# Reading a minibinder's interface with FlgN

The target is the flagellar biosynthesis protein FlgN from Anaeromicrobium, or possibly one domain of it.

Target sequence: MDKINELINICNNKIELLKEMLHITKGQKDIVSANNVDKLSRNIKEKQKIIDKINQLDIQFLETLNKVKDILNVQSMDEISLTKYPQFVEVKSRVKKIMEYLENIKKIDDENKLLIETEFNELKKKMKNVKVQQSGRKIASAYTKKYASVSGVFLDNNN

The site is an extended helical surface where hydrophobic patches lie among charged side chains. A 64-residue minibinder meets it with two helices.

Starting binder sequence: MKKKDDDDDDDDDDLEKLLELLKLDKEWDDLVFRQMVSGMMGDPEAYKKVKKEFKKVREILMKL

Co-folded model of the target and the binder:
């Protein structure tokens, strides 16, 4: 059935794009560690281009699968006889591989966001402490800071 | 390098921008993963629902 071969081809194309997405996702950690907003924006836009291509493939997959379900008079992919349509084993194999790529990408994406948020909160605390010392030299005033720093509160350059 | 030039330096603003981009990217990635899973499960109603939400978040992200 030519439509089942079309499903296999869509899955193969999606797997190749997911390999690219995995690479981009792995690289995002290094970009954030370098505190480079411009590189992060470019990384996100590059990822978006790949996702746009995957979205087109997902639409094609759903449309083609619906035609297969209509032709075979079934309501779900699980109802397709693998004995009668052995090519569909290849579709299921590719779908499983796609799910494994998605789980791996999601795991790395979650780890990236968590580690980065933690590192930046620590960096933000360090910069706040440096800022308090600098304000004490230049223009010390009781402005916006909640003075939780251990060493004290700088007010009007009192050393 | 021009560190420590400023009293209220751009490093705080850049850090806040970076964190905001990451938050939006995470929200978007979560929707993308759900959409891609829904597409592979062959569930067009789940896919359509996630795609609608995806468009909203993508428009916000692309403006940044």

All structures and binding effects here are computed predictions, and none has been measured. Every mutation is in the binder, and each mutant is compared with the working design, the best one so far.

## The charged middle of the site

Problem: Binder Lys26 forms salt bridges with target Asp109 and Asp110, and binder Arg58 forms one with target Asp52. What happens with aspartate in place of Lys26 and asparagine in place of Arg58?

Solution: Predicted binding is weaker, and no reliable bound arrangement emerges. Losing the salt bridges while bringing an acid near two others is a plausible cause, though the mutations cannot be separated.

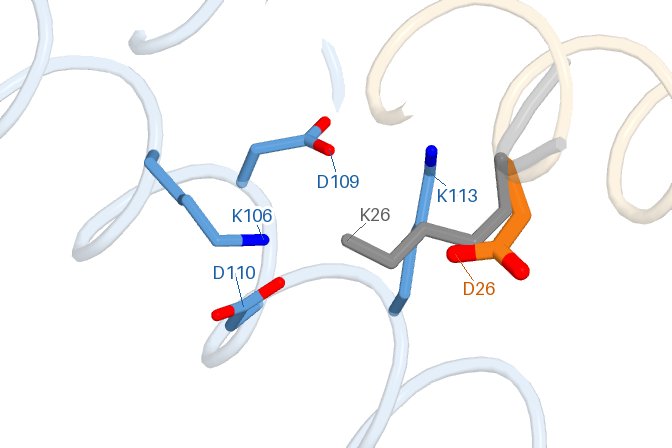
Aspartate in place of Lys26 near target Lys106, Asp109, Asp110 and Lys113, with the old side chain gray, the new one orange and target residues blue. Here and below, any dashes link polar atoms that lie close in one sampled model; the text counts only contacts that most of the models share.

Problem: Suppose the mutant has asparagine in place of Lys26, arginine in place of Val32 and leucine in place of Met41. Besides the lysine's salt bridges, the valine rests on target Ile51 and the methionine grazes target Met77. What follows?

Solution: This mutant is less likely to bind, by the model, and its placement is uncertain. Lost charge pairing could matter, as could an arginine on a hydrophobic patch.

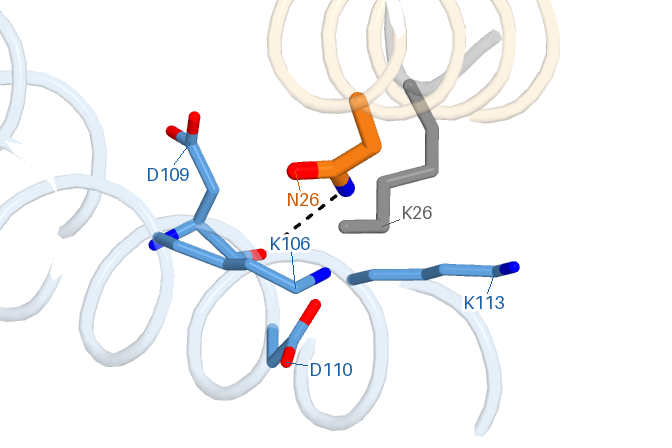
Asparagine in place of Lys26, with target Lys106, Asp109, Asp110 and Lys113.

Problem: Binder Asp29 pairs with target Lys47 and Lys113 but also lies against target Asp109. How does serine in place of Asp29 fare?

Solution: The mutation is predicted to be advantageous, and it enters the working design. Serine hydrogen-bonds to target Lys47 and Asp109. A small neutral hydroxyl can partner either charge, and relief from acid–acid repulsion probably outweighs the lost salt bridges.

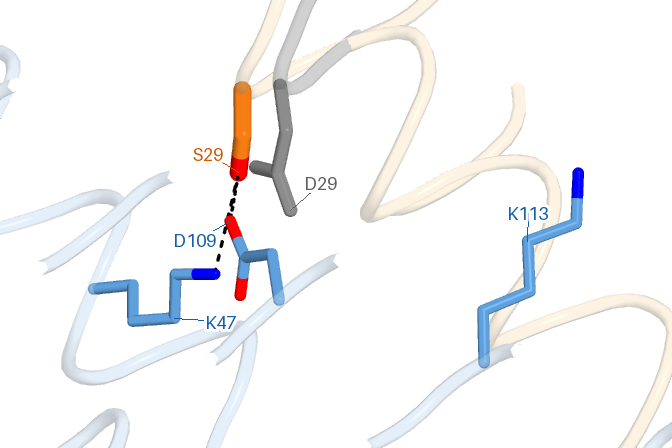
Serine in place of Asp29, with target Lys47, Asp109 and Lys113.

## Along the binder's first helix

Problem: Consider valine in place of Leu18, lysine in place of Arg58 and alanine in place of Leu64. Leu18 contacts target Val37, Leu40 and Ile116, Arg58 pairs with target Asp52, and Leu64 has no regular partner. What should we expect?

Solution: The modelled interface deteriorates. Lysine keeps the salt bridge and alanine makes no lasting contact, while valine picks up target Asn35 but loses Ile116. Its shorter reach is one possible cause.

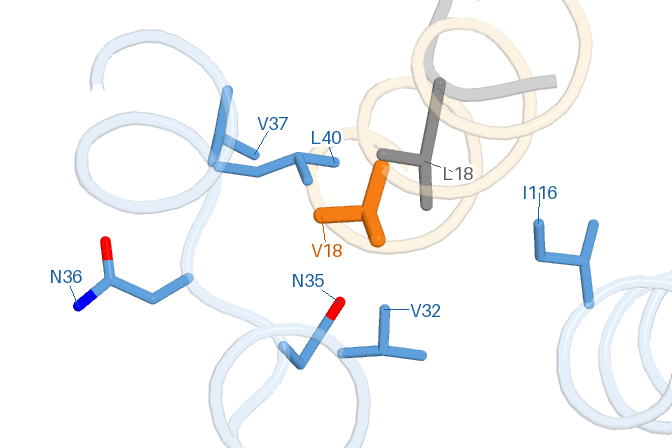
Valine in place of Leu18, with target Asn35, Val37, Leu40 and Ile116.

Problem: Binder Leu21 sits on target Leu40 and Ile44, while binder Lys26 still pairs with target Asp110. What of phenylalanine in place of Leu21 and glutamine in place of Lys26?

Solution: Predicted binding is much weaker, with no dependable docking. The ring may crowd its neighbours, or glutamine may replace the lysine's contacts poorly.

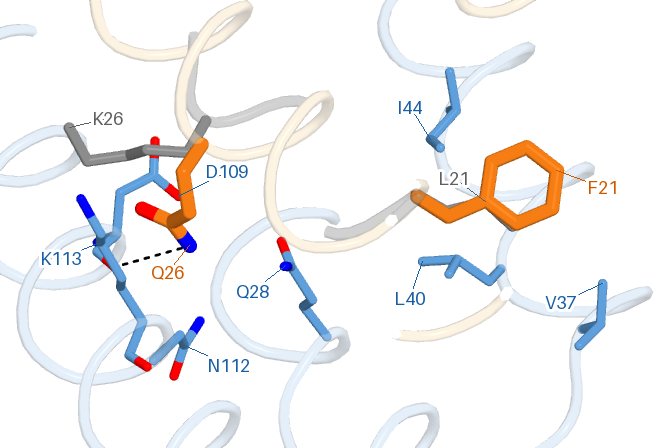
Glutamine in place of Lys26 and phenylalanine in place of Leu21, with target Leu40, Ile44, Asp109 and Lys113.

Problem: Take aspartate in place of Lys23, tyrosine in place of Asp25 and valine in place of Gly39. Lys23 brushes target Lys113, and Gly39 only skims target Phe61 and Leu62. Asp25 touches target Gln28, Ile44 and Lys47, close to the like charge of Asp109. How does the interface respond?

Solution: The modelled interface improves, and all three mutations are kept. Tyr25 hydrogen-bonds to target Gln28 and Asp109 and lies against Ile44 and Lys113. Val39 fills space beside target Asp58, Phe61 and Leu62, while Asp23 finds no steady partner. Less repulsion and fuller packing may both contribute.

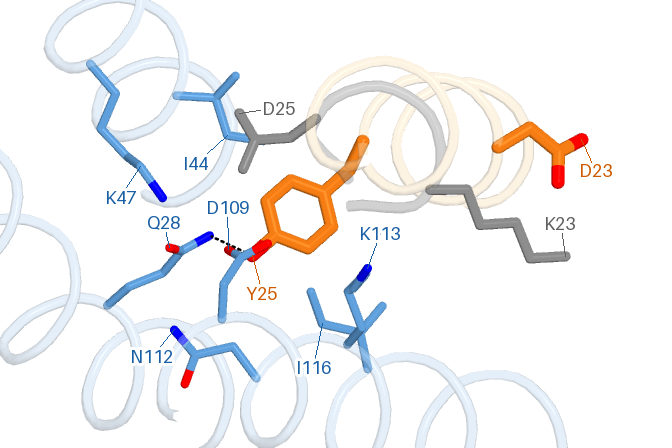
Tyrosine in place of Asp25 and aspartate in place of Lys23, with target Gln28, Ile44, Asp109 and Lys113.

Problem: Binder Met41 makes only glancing contact with target Met77. What does leucine in place of Met41 do alone?

Solution: It is predicted to be tolerated, without gain, so methionine stays. Leucine makes the same faint contact, which suggests a peripheral position.

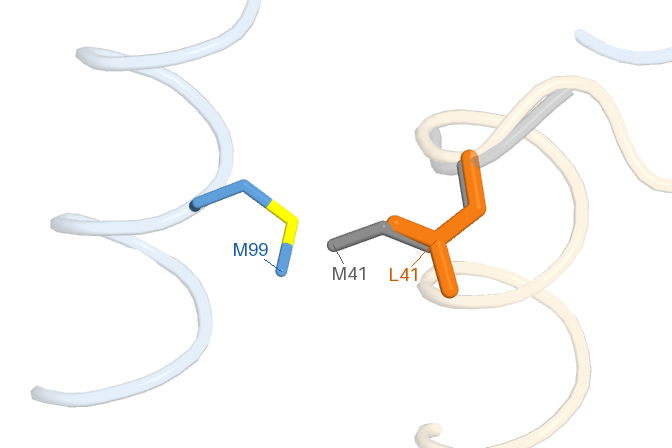
Leucine in place of Met41, with target Met99.

## Hydrophobic patches and their borders

Problem: Binder Leu22 contacts target Ile116 and Phe120, binder Tyr47 contacts target Leu62, and binder Leu64 grazes target Lys45. What comes of tyrosine in place of Leu22, valine in place of Tyr47 and lysine in place of Leu64?

Solution: By the model, the mutant is far less likely to bind, and it is set aside. Tyr22 keeps both partners and adds a hydrogen bond to the backbone of target Lys113. Val47 still reaches target Leu62, and Lys64 holds no contact. These contacts do not explain so large a loss.

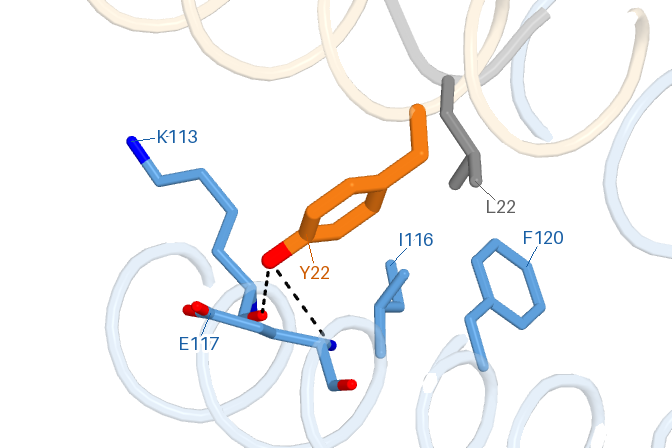
Tyrosine in place of Leu22, with target Lys113, Ile116, Glu117 and Phe120.

Problem: Now consider threonine in place of Val39, glutamine in place of Met40 and methionine in place of Phe54. Val39 lies on target Asp58, Phe61 and Leu62, Met40 on target Phe61, Val95, Ile98 and Met99, and Phe54 on target Gln48 and Ile51. What is the result?

Solution: The modelled interface deteriorates sharply. Thr39 gains hydrogen bonds to target Lys14 and Asp58, but neither it nor Gln40 retains target Phe61. Gln40 also loses target Val95, and Met54 loses touch with the target. The new bonds apparently cannot repay the lost hydrophobic packing.

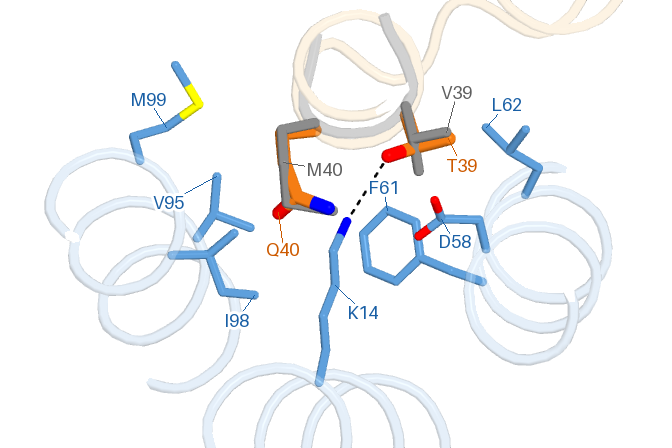
Glutamine in place of Met40 and threonine in place of Val39, with target Lys14, Asp58, Phe61, Val95 and Ile98.

Problem: Binder Tyr25 hydrogen-bonds to target Gln28 and Asp109, and binder Met40 occupies the pocket around target Phe61 and Ile98. How do leucine in place of Tyr25 and isoleucine in place of Met40 compare?

Solution: The pair is predicted to be severely damaging, and no trustworthy complex results. Leucine lacks the ring's broad face, and branched isoleucine may fit the pocket less well than flexible methionine. Either could be responsible.

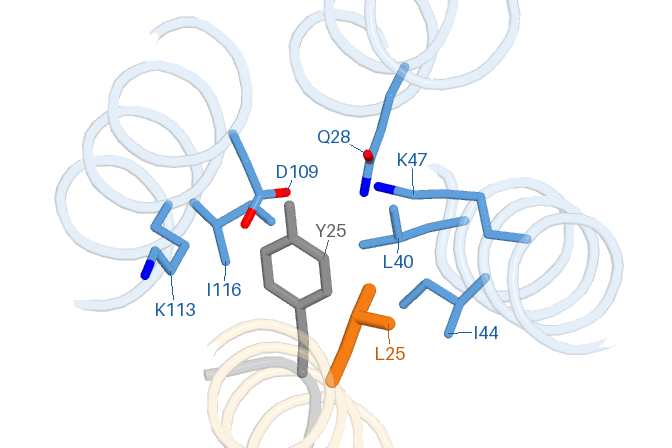
Leucine in place of Tyr25, laid onto the earlier design's pose, with target Gln28, Ile44, Asp109 and Lys113.

Problem: Binder Trp28 spans target Ile44, Lys47, Gln48 and Ile51 and hydrogen-bonds to Gln48. What happens with phenylalanine in place of Trp28?

Solution: Predicted binding is far weaker, so tryptophan remains. Phenylalanine reaches only target Gln48 and Ile51 and cannot make the hydrogen bond. Since this is a single mutation, it strongly suggests that the indole's breadth, its NH group or both matter.

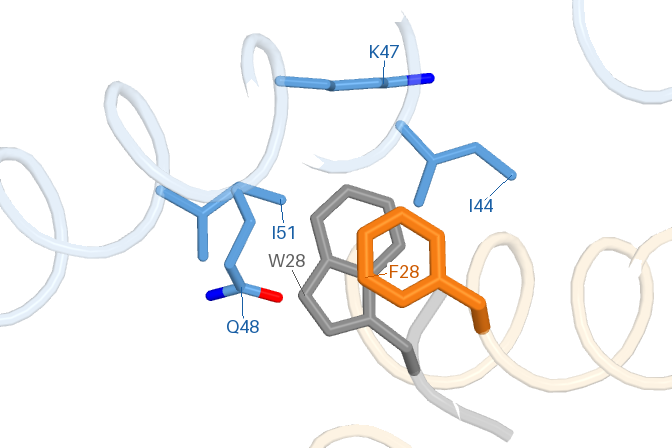
Phenylalanine in place of Trp28, with target Ile44, Lys47, Gln48 and Ile51.

Problem: This mutant has isoleucine in place of Leu15, threonine in place of Leu22 and tryptophan in place of Tyr25. Leu15 touches target Leu123, Leu22 touches target Ile116 and Phe120, and Tyr25 bonds to target Gln28 and Asp109. How does it fare?

Solution: The set is predicted to be tolerated, and the working design stands. Ile15 adds target Met127 and Ile139, while Thr22 loses target Phe120. Trp25 gives up the hydrogen bonds but covers target Ile44, Asn112, Lys113 and Ile116. Gains and losses may cancel.

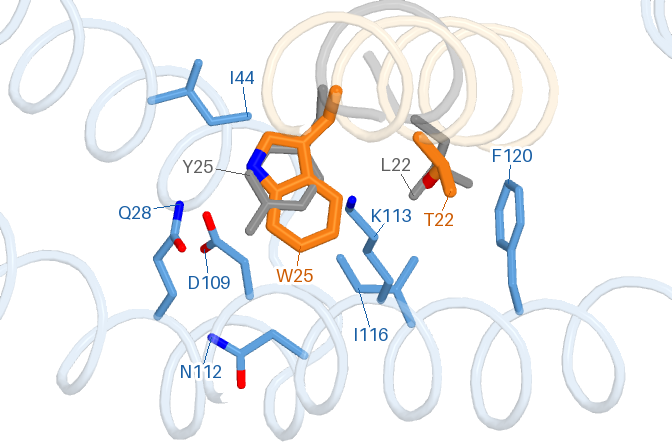
Tryptophan in place of Tyr25 and threonine in place of Leu22, with target Ile44, Asn112, Ile116 and Phe120.

Problem: What about alanine in place of Trp28, glutamine in place of Phe33 and aspartate in place of Gly42? Trp28 covers target Ile44, Lys47, Gln48 and Ile51, Phe33 contacts target Leu102 and Lys106, and Gly42, in the loop, skims target Leu62, Leu65, Lys69 and Met77.

Solution: Predicted binding is weaker, and the binder shifts. Gln33 hydrogen-bonds to the backbone of target Leu102, and Asp42 pairs with target Lys69, but Ala28 touches only target Leu155. Losing the indole again is a likely cost, perhaps softened by the new polar contacts.

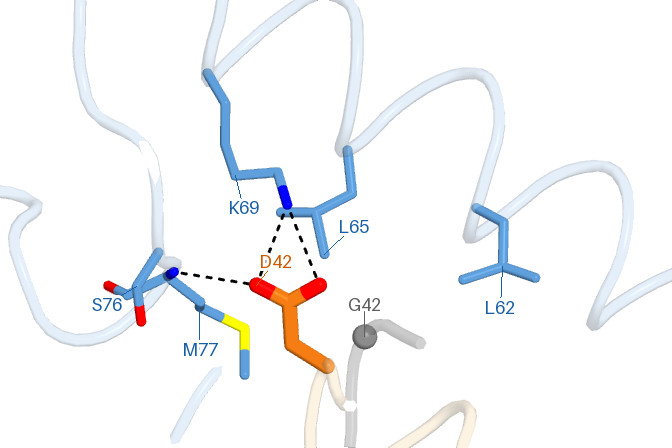
Aspartate in place of Gly42, with target Leu65, Lys69 and Met77.

Problem: Binder Leu22 rests on target Ile116 and Phe120, and binder Val32 on target Ile51. What follows from methionine in place of Leu22 and phenylalanine in place of Val32?

Solution: This mutant is more likely to bind, by the model, and becomes the working design. Met22 extends to target Glu119 and Leu123, while Phe32 bridges target Ile51 and Leu102. Both plausibly bury more hydrophobic surface, though neither can be credited alone.

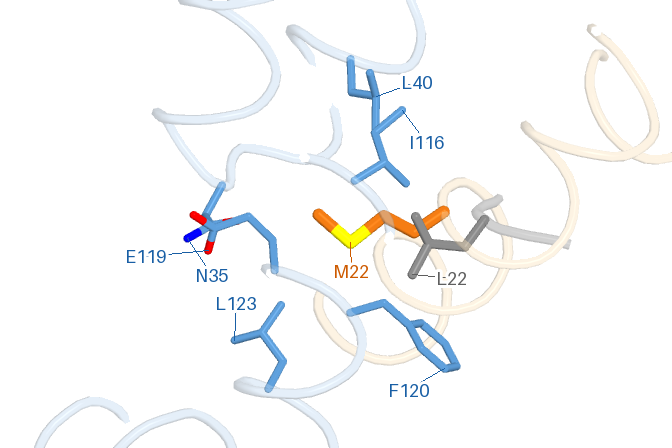
Methionine in place of Leu22, with target Ile116, Glu119, Phe120 and Leu123.

## The rim and polar partners

Problem: Binder Asp12 and Glu16 have no stable partners, while binder Phe33 lies along target Ile105, Lys106 and Asp109. What do tyrosine in place of Asp12, lysine in place of Glu16 and isoleucine in place of Phe33 bring?

Solution: Predicted binding is about the same, and none is kept. Tyr12 reaches target Met127 and Val130, Lys16 grazes target Met127, and Ile33 keeps target Ile105 and Lys106. Hydrogen bonds lost at binder Tyr25 and Ser29 may offset the added packing.

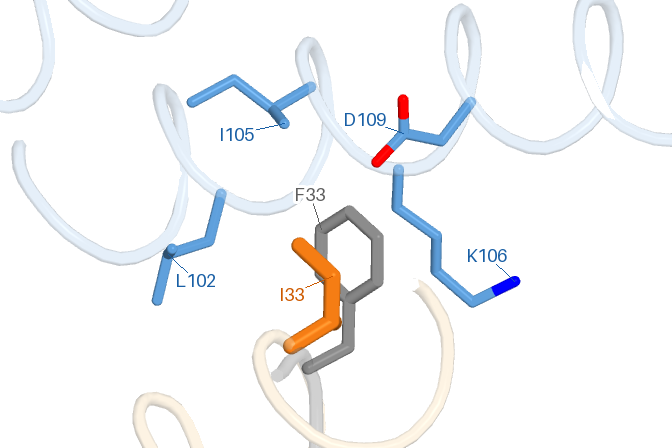
Isoleucine in place of Phe33, with target Leu102, Ile105, Lys106 and Asp109.

Problem: Binder Ser29 now hydrogen-bonds to target Asp109 and Lys113. How does leucine in place of Ser29 perform?

Solution: The mutation is predicted to be damaging, so serine stays. Leucine merely presses against target Asp109, and the binder moves. A branched nonpolar side chain probably suits this charged spot poorly.

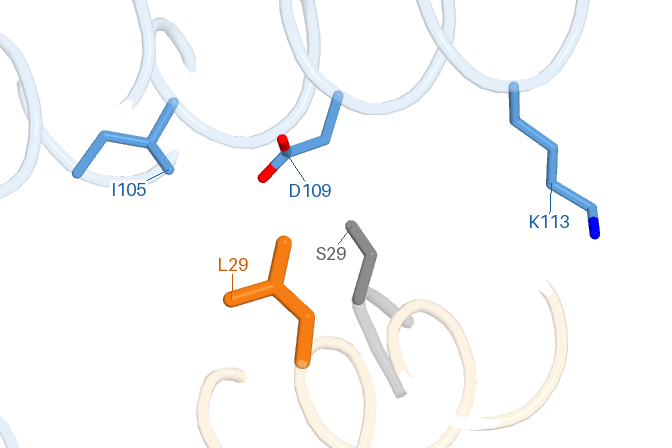
Leucine in place of Ser29, with target Ile105, Asp109 and Lys113.

Problem: Suppose we have glutamate in place of Asp23, methionine in place of Ser29 and lysine in place of Phe33. Asp23 touches target Phe120, Ser29 bonds to target Asp109 and Lys113, and Phe33 lies along target Ile105, Lys106 and Asp109. What then?

Solution: The modelled interface holds roughly level, leaving the working design unchanged. The binder shifts, Glu23 nears the like charge of target Glu117, and Met29 makes only faint contacts. Lys33 forms a salt bridge with target Glu103, which may compensate. Serine's hydrogen bonds thus appear dispensable in some combinations.

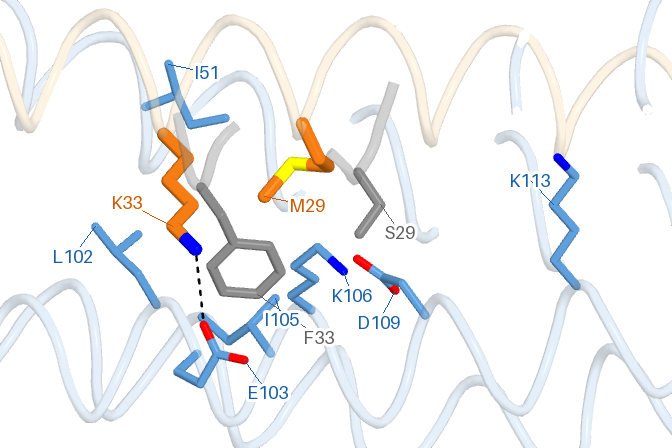
Lysine in place of Phe33 and methionine in place of Ser29, with target Glu103, Ile105, Lys106 and Asp109.

Problem: Binder Asp14 touches target Val37, binder Asp23 touches target Phe120, and binder Pro44 brushes target Leu62. What of lysine in place of Asp14, glutamate in place of Asp23 and glutamate in place of Pro44?

Solution: The combination is predicted to be tolerated but is not adopted. Glu44 contacts target Leu62 and hydrogen-bonds to Asn66, while Lys14 and Glu23 make little or no contact. These seem to be permissive rim positions.

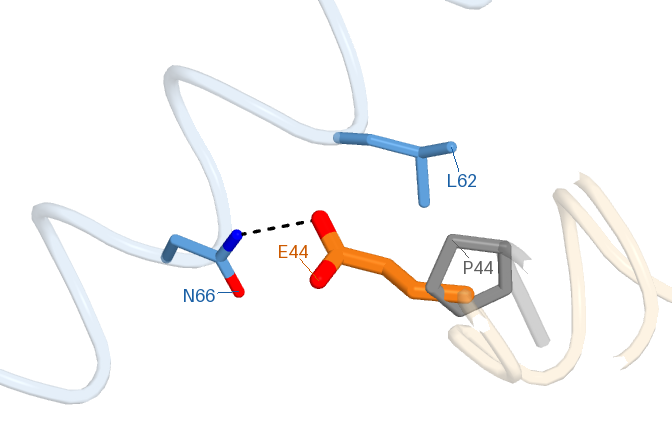
Glutamate in place of Pro44, with target Leu62 and Asn66.

Problem: Consider tyrosine in place of Asp12, histidine in place of Lys26 and glutamine in place of Met36. Asp12 lacks a steady partner, Lys26 now only grazes target Lys113, and Met36 sits on target Ile54 and Leu102. How does this mutant compare?

Solution: Predicted binding is stronger, and all three mutations are kept. With the binder repositioned, Tyr12 covers target Phe120, Leu123 and Met127, and His26 hydrogen-bonds to target Lys106 and Asp110. Gln36 bonds to target Lys14 and Asp58 while retaining Leu102. Tyr12 also appears in an earlier mutant with no net gain, so the polar pair may matter, but no mutation is isolated.

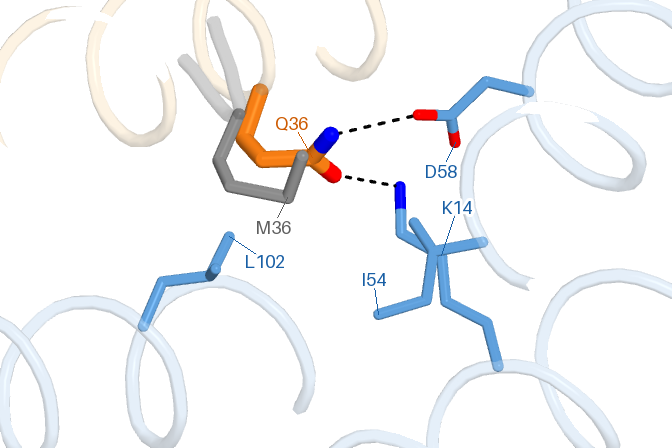
Glutamine in place of Met36, with target Lys14, Ile54, Asp58 and Leu102.

## The whole interface

This working design is the best overall. Its predicted binding is far stronger than that of the start, and its interface is modelled with confidence.

Final binder sequence: MKKKDDDDDDDYDDLEKLLELMDLYHEWSDLFFRQQVSVMMGDPEAYKKVKKEFKKVREILMKL

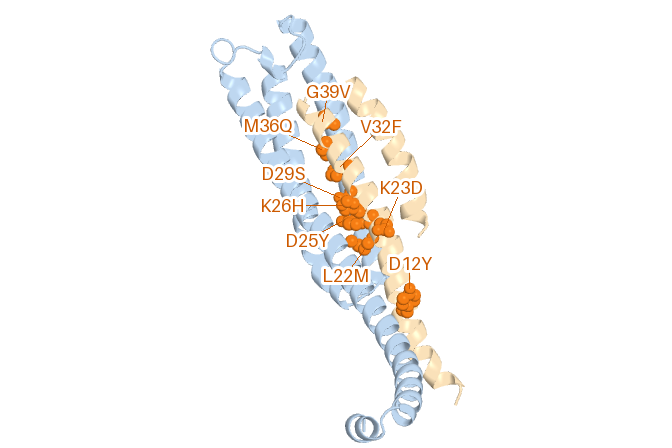
The final complex, with the target pale blue, the binder pale orange and side chains that differ from the start as orange spheres.

The predictions favor a long helix with hydrophobic anchors along its face. The best supported is binder Trp28, against target Ile44, Lys47, Gln48 and Ile51. With less certainty, because their mutations come in groups, they favor binder Phe32 between target Ile51 and Leu102, and binder Val39 and Met40 around target Phe61. Toward the other end, binder Tyr12, Leu15, Leu18, Leu19 and Met22 cover the target strip from Ile116 to Met127, and binder Leu21 rests on target Leu40 and Ile44.

Where the target mixes charges, the predictions favor side chains that can hydrogen-bond to either sign: binder Ser29 and Tyr25 at target Asp109, binder His26 between target Lys106 and Asp110, and binder Gln36 between target Lys14 and Asp58. Binder positions 14, 23, 33, 41 and 44 look more forgiving.

They disfavor shrinking binder Trp28 and placing aspartate or leucine at binder position 29. More tentatively, they disfavor aspartate, asparagine or glutamine at binder position 26, replacing binder Met40, and trading hydrophobic packing around target Phe61 for polar contacts.